# Shaping a minibinder for nicotinamide-nucleotide adenylyltransferase

The starting design is a 66-residue, four-helix minibinder set against nicotinamide-nucleotide adenylyltransferase from Methanobrevibacter. All structures and binding effects here are computed, not measured.

Target: MNKVRGILIGRMQPVHNGHMQIIDKILDEVDEIIIGIGSAQLSHEIKDPFTAGERILMMSQALAERDVDPSRYYIIPMQDINFNAIWVAHVKMITPPFSIVYSGNPLVKQLFSEEGFEVRQPPLYDRLHLSGTEVRKRILNDDNWQELVPDATVKILNEINGVNRLKNLSVKEISDI

Starting binder: MRLSRRQRRRFLANPDFRAALFEYLRQNGIDGDDIRALYQEFKEENGDDADDDDFLDYLLDYLFDD

A model of the two together, with the target as the first chain:
């Protein structure tokens, strides 16, 4: 009747194995997880190459690969909000009720704590090697990025020609007049 | 979720917040050599004009807006 829900917000640019490990740990503690796809309005930029819809596909298929019951999660795109005072209210408006926030970001911790939420810190396991920044770097260098992401992310990037998209974005940035 | 850069910088100006951030990183195995490597990458991307608050903003983006 009263489900315990936790929320995790990340850019997922792209979805990688670190996200999935954190989600598995959260699902050991809560009945349902809200997965917020952050900066949902951004795409086709060197640091944010993939659309929110593409990231939703990566996440939903990665969860299916891990046999996560679809009734245990929500995937919700969340655009950026320019004002601290309304940011938490905006998140609450577009999500099912939740009581636990999973973030190591001290700014996020402060904002949610001021509104009375419990904040838990997920570990930063292998963060220098397992991050969206490292995945995108390896894509640009033709290095082994596939080992850092779920098979679903590899499949989606192939379907959308995502490697070429990211490479073209880096060339445009360099060649600007 | 991205907060405005000016709003984040006001928050990051608090030295107690910065100290807590670096302690959290250290507790999670991100040592001084790692931070120096990130700083060098930051300078290569952003130039010598960038200051410590610019780096803290970069660090939050790199580590937590993932």

The binder's Leu3, Phe11, Phe17 and Phe64 gather around target Pro106 and Leu107, while its terminal Asp66 hydrogen-bonds to target Arg11, Met12, His16, His19 and Gly132. Residues belong to the binder unless marked as the target's.

## 1. Arg2Trp + Phe11Gln

Does this variant gain or lose predicted affinity? Neither, so the starting design remains the running best. Arg2 pairs with target Asp48 but sits near the like-charged target Arg11; tryptophan exchanges both for packing on target Ile9. Gln11 gives up contact with target Pro106 and Gln110. Gains and losses may cancel.

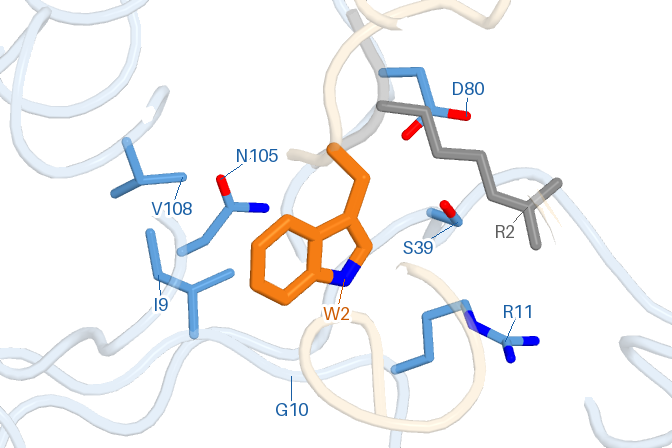
Arg2Trp near target Ile9 and Arg11, with the old side chain gray, the new one orange and target residues blue. Dashes in these pictures mark polar contacts in a single prediction; the text counts only contacts that most of the models share.

## 2. Arg8Phe + Phe64Lys

Say we make these substitutions: gain, loss or no real change? A predicted loss. Arg8 has no stable contact, whereas Phe64, in helix 4, rests against target Gly104, Asn105, Pro106 and Leu124. A charge may suit that largely nonpolar patch poorly, but the variant cannot be placed reliably.

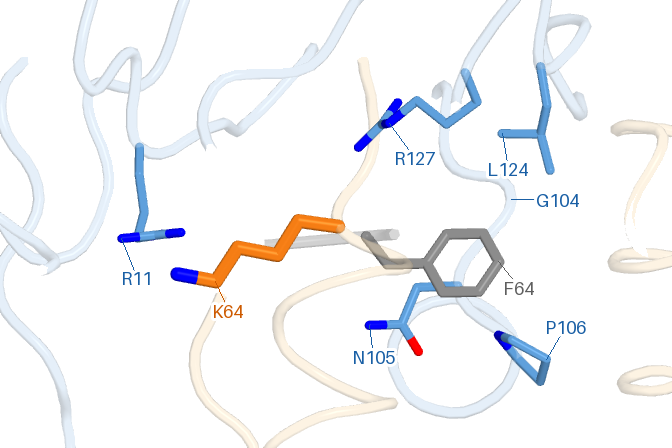
Phe64Lys overlaid on the earlier pose, near target Pro106 and Leu124.

## 3. Leu3Glu + Leu38Met

Is this pair favorable for binding? It is predicted to be neutral. Glu3 lets go of target Leu107, while methionine preserves helix 3's hydrophobic contact with target Leu128. A new hydrogen bond from Gln7 to target Asn84 may compensate.

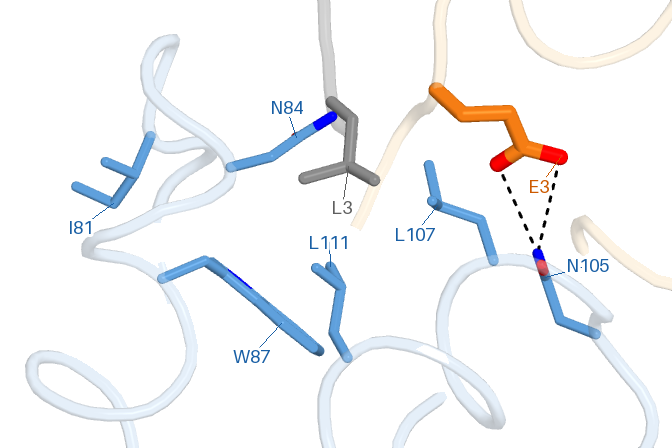
Leu3Glu near target Asn84 and Leu107.

## 4. Ile30Leu + Leu60Val

Does affinity rise or fall here? Computed affinity holds about level. Both substitutions stay aliphatic: loop residue Leu30 settles against target Leu128, and Val60 only grazes the target, as leucine does. Asp65 adds a hydrogen bond to target Asn105, without evident benefit.

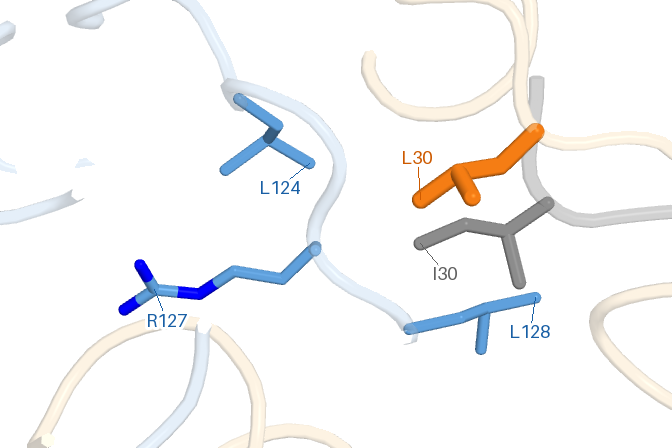
Ile30Leu beside target Leu124, Arg127 and Leu128.

## 5. Arg8Val + Phe17Ile

Suppose we introduce these two: what happens to binding? No real change is predicted. Position 8 still lacks a stable contact. In helix 2, Ile17 only brushes target Pro106, where phenylalanine packs, so the ring appears dispensable in this setting.

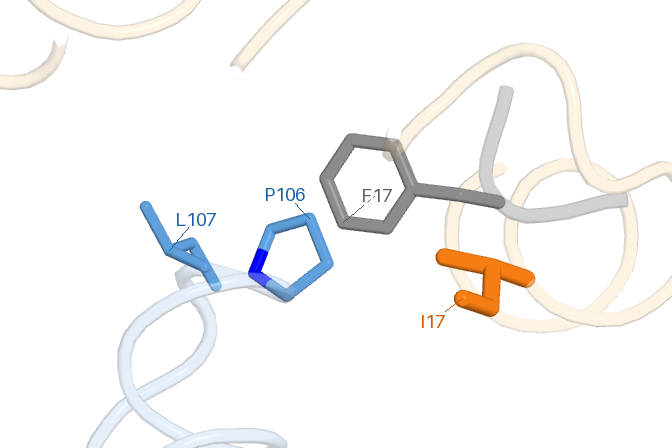
Phe17Ile beside target Pro106 and Leu107.

## 6. Phe11Leu + Tyr62Lys

Would you call this variant favorable? The prediction is neutral. Leu11 loses the ring's contacts with target Pro106 and Gln110. Position 62 trades packing on target Thr133 for contact with target Leu128 and a hydrogen bond to target Ser131, perhaps an even exchange overall.

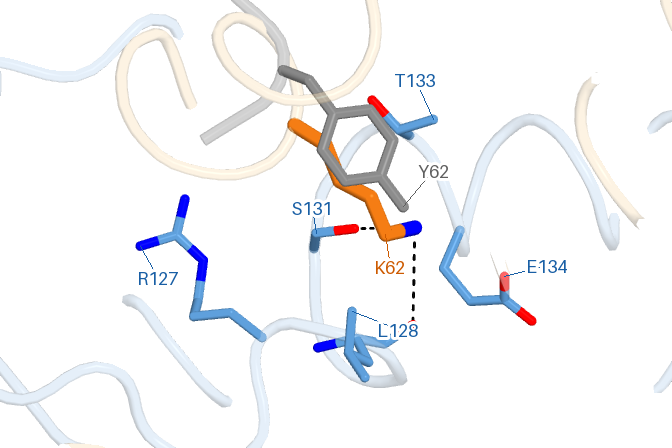
Tyr62Lys near target Leu128, Ser131 and Thr133.

## 7. Leu3Ile + Asp66Ser

Is affinity gained or lost? Neither, in the model. Ile3 keeps target Leu107 and adds target Leu111. Ser66 loses the salt bridge to target Arg127 and backbone bonds to target Arg11 and Met12, yet still hydrogen-bonds to target His16, His19 and Gly132, which may suffice.

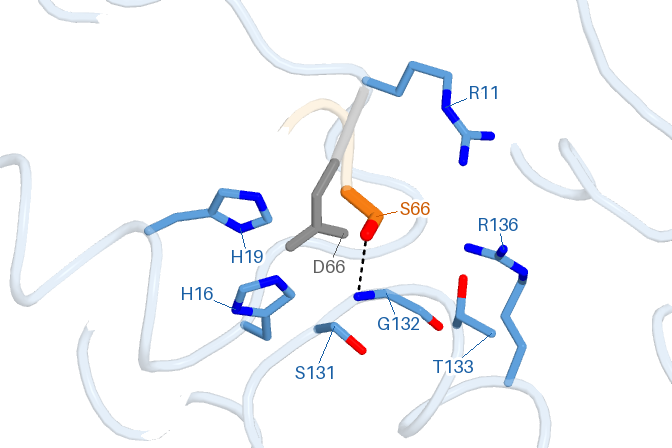
Asp66Ser among target His16, His19 and Gly132.

## 8. Asp61His + Asp66Ser

Say we build this pair: gain, loss or little change? A predicted loss, with no dependable binding pose. Since Ser66 is tolerated alongside Ile3, suspicion falls on His61 or the combination. Asp61 only skims target Arg11, but removing two acids near that positive residue may be costly.

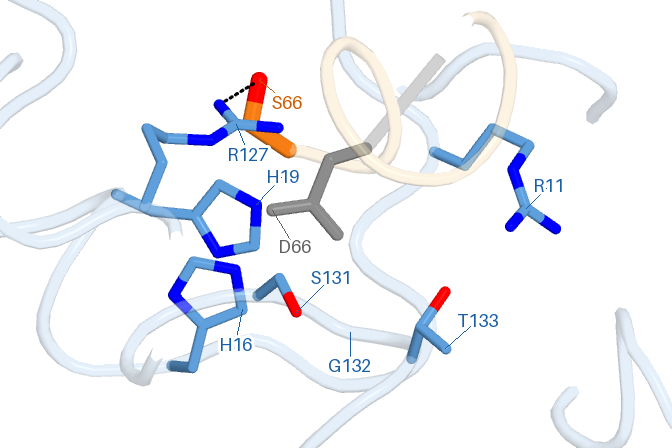
Asp66Ser near target Arg11, His16 and Arg127.

## 9. Leu38Ala + Leu63Lys

Do these substitutions favor binding? No, they are predicted to be unfavorable. Leu38 rests on target Leu128, and Leu63 on target Arg127. Alanine offers less hydrophobic surface and lysine could repel the arginine, though the variant's uncertain placement leaves both explanations tentative.

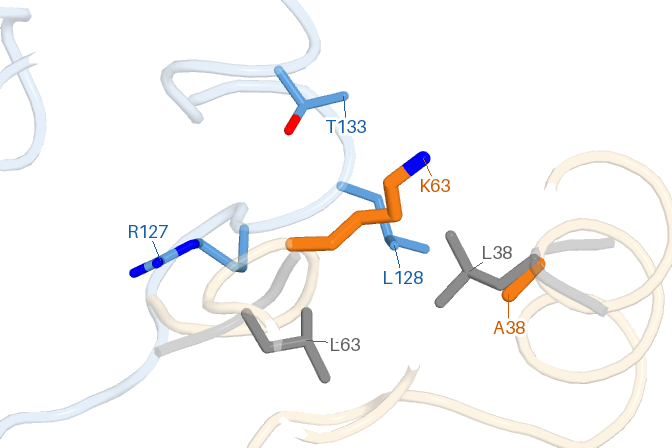
Leu38Ala + Leu63Lys overlaid on the earlier pose, near target Arg127 and Leu128.

## 10. Leu60Tyr + Phe64Leu

Does this variant gain or lose affinity? It makes a large predicted gain and becomes the running best. Where Leu60 merely grazes target Pro106, Tyr60 hydrogen-bonds to target Asn105. One helical turn away, Leu64 keeps contact with that asparagine over a smaller footprint than phenylalanine's. Ala20 now meets target Pro106, and Met1 target Val108. The smaller residue may make room for the larger, but neither substitution is tested alone.

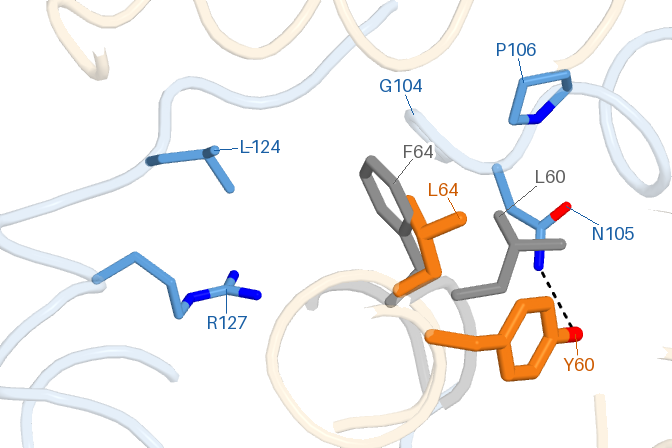
Leu60Tyr + Phe64Leu around target Asn105 and Pro106.

## 11. Arg8Ile + Phe11Leu

Suppose we add these to the new running best: what follows? A predicted gain, and both carry forward. Phe11 here touches target Pro106 and Leu107; leucine keeps only the latter, and position 8 still has no lasting contact. Tyr24 leaves target Pro122 and Leu124 and, with Asn28, hydrogen-bonds to target Arg127. The benefit may be indirect and depend on context, since variant 6 also carries Leu11.

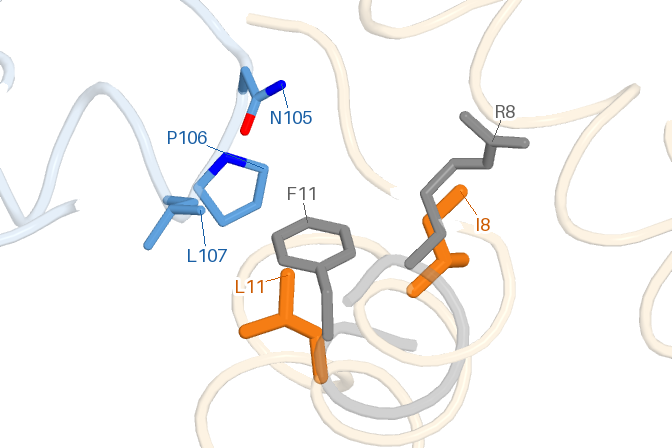
Arg8Ile + Phe11Leu, shown with target Pro106 and Leu107.

## 12. Asp57Ile + Tyr62Lys

Is this a favorable change? It is neutral in the model and is not kept. Ile57 forfeits a salt bridge to target Lys47. Lys62 preserves tyrosine's contacts with target Leu128 and Thr133 and hydrogen-bonds to target Ser131, suggesting that a long chain with a polar tip can stand in.

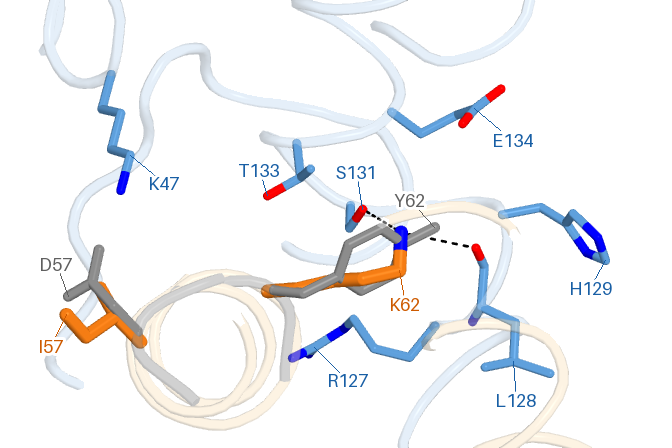
Asp57Ile + Tyr62Lys near target Lys47, Leu128 and Ser131.

## 13. Leu3Ser + Leu63Tyr

Does affinity rise or fall? Predicted affinity falls sharply. Ser3 nearly loses target Leu107. Tyr63, replacing a lightly touching leucine, reaches target Leu124 and the backbone of target Arg127, while Tyr24 and Asn28 lose their bonds to that arginine. Since variant 3 tolerates losing Leu3, this rearrangement may matter more.

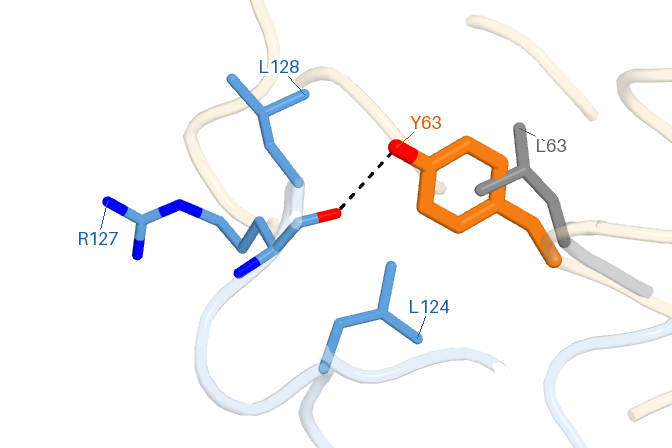
Leu63Tyr beside target Leu124 and Arg127.

## 14. Leu11Phe + Phe17Val

Say we make this pair: gain, loss or no real change? A large predicted loss. Phe11 regains target Pro106 and Val17 still touches it, but Ala20 loses it and Tyr24 leaves target Arg127. Restoring one ring while removing the other may shift helix 2.

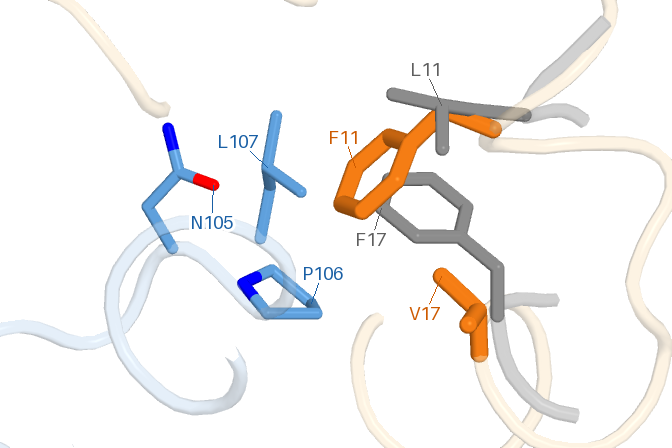
Leu11Phe + Phe17Val around target Pro106 and Leu107.

## 15. Leu12Phe + Tyr24Phe

Could this pair favor binding? Yes, it is predicted to, and it becomes the running best. Position 12, in helix 1, has no stable target contact either way. Phe24 stays against target Gly104 and Arg127 without tyrosine's hydrogen bond, and Arg2 gains a backbone bond to target Asp80. These contacts do not clearly explain the gain.

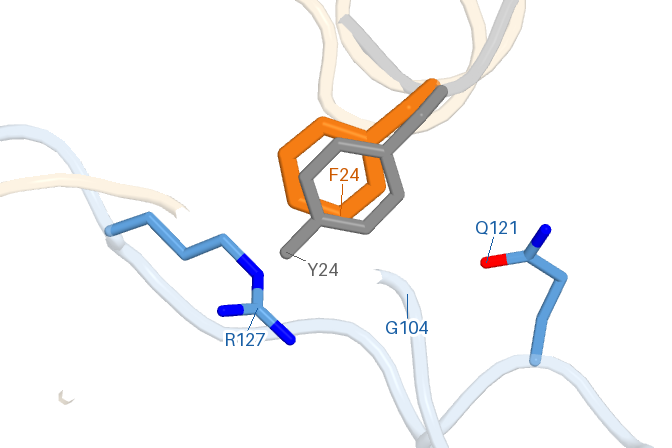
Tyr24Phe near target Gly104, Gln121 and Arg127.

## 16. Met1Phe + Glu45Leu

Is affinity gained or lost here? Predicted affinity drops, so the running best stands. Phe1 retains methionine's contacts with target Trp87, Leu107, Val108 and Leu111 and adds target Asn84. In helix 3, Leu45 still touches target Lys137 but cannot form glutamate's salt bridge. That loss, or the bulkier ring, may be responsible.

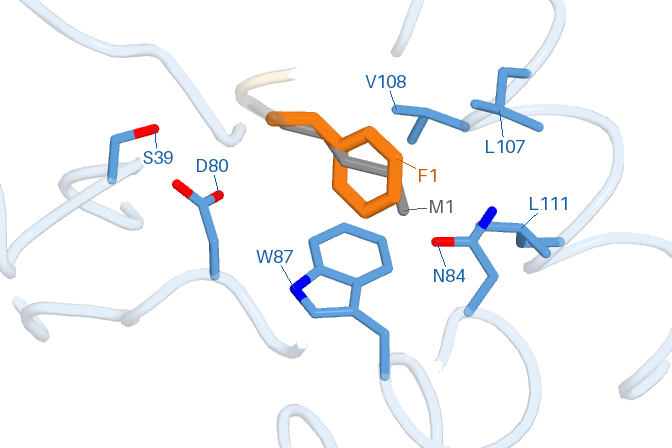
Met1Phe among target Asn84, Trp87 and Leu107.

## What this target wants

The best design overall is variant 15, carrying Arg8Ile + Phe11Leu + Leu12Phe + Tyr24Phe + Leu60Tyr + Phe64Leu. It is predicted to bind far better than the start, with a confidently modelled interface.

Final binder: MRLSRRQIRRLFANPDFRAALFEFLRQNGIDGDDIRALYQEFKEENGDDADDDDFLDYLYDYLLDD

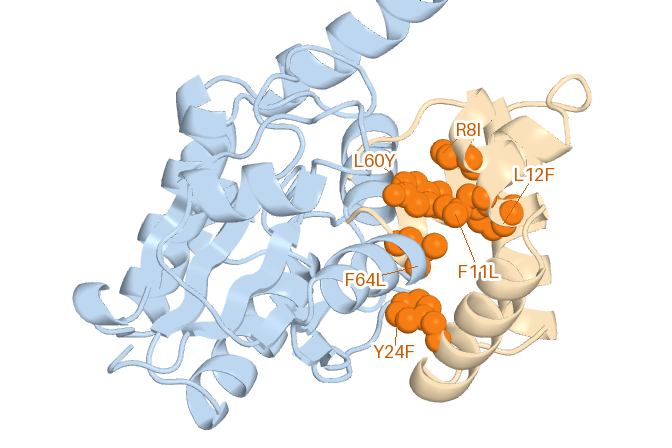
The final complex, with the target pale blue, the binder pale orange and substituted side chains as orange spheres.

The predictions favor hydrophobic cover from Met1, Leu3, Leu11, Phe17 and Ala20 around target Pro106 and Leu107, with Tyr60 and Leu64 together at target Asn105. They also favor a ring at position 24 against target Arg127, with no hydroxyl required, and leucine or methionine at 38 against target Leu128. Ile8 and Phe12 accompany gains without stable target contacts.

Acids at 45, 61 and 65 complement target Lys137, Lys47 and Arg11, respectively, while residue 66 supplies hydrogen bonds. Lys62 and Ser66 can be tolerated.

Because every substitution comes paired, the cautions are inferences. The predictions discourage lysine at 63 or 64, tyrosine at 63, alanine at 38, Phe11 with Val17, Phe1 with Leu45, and removing the acids at 61 and 66 together.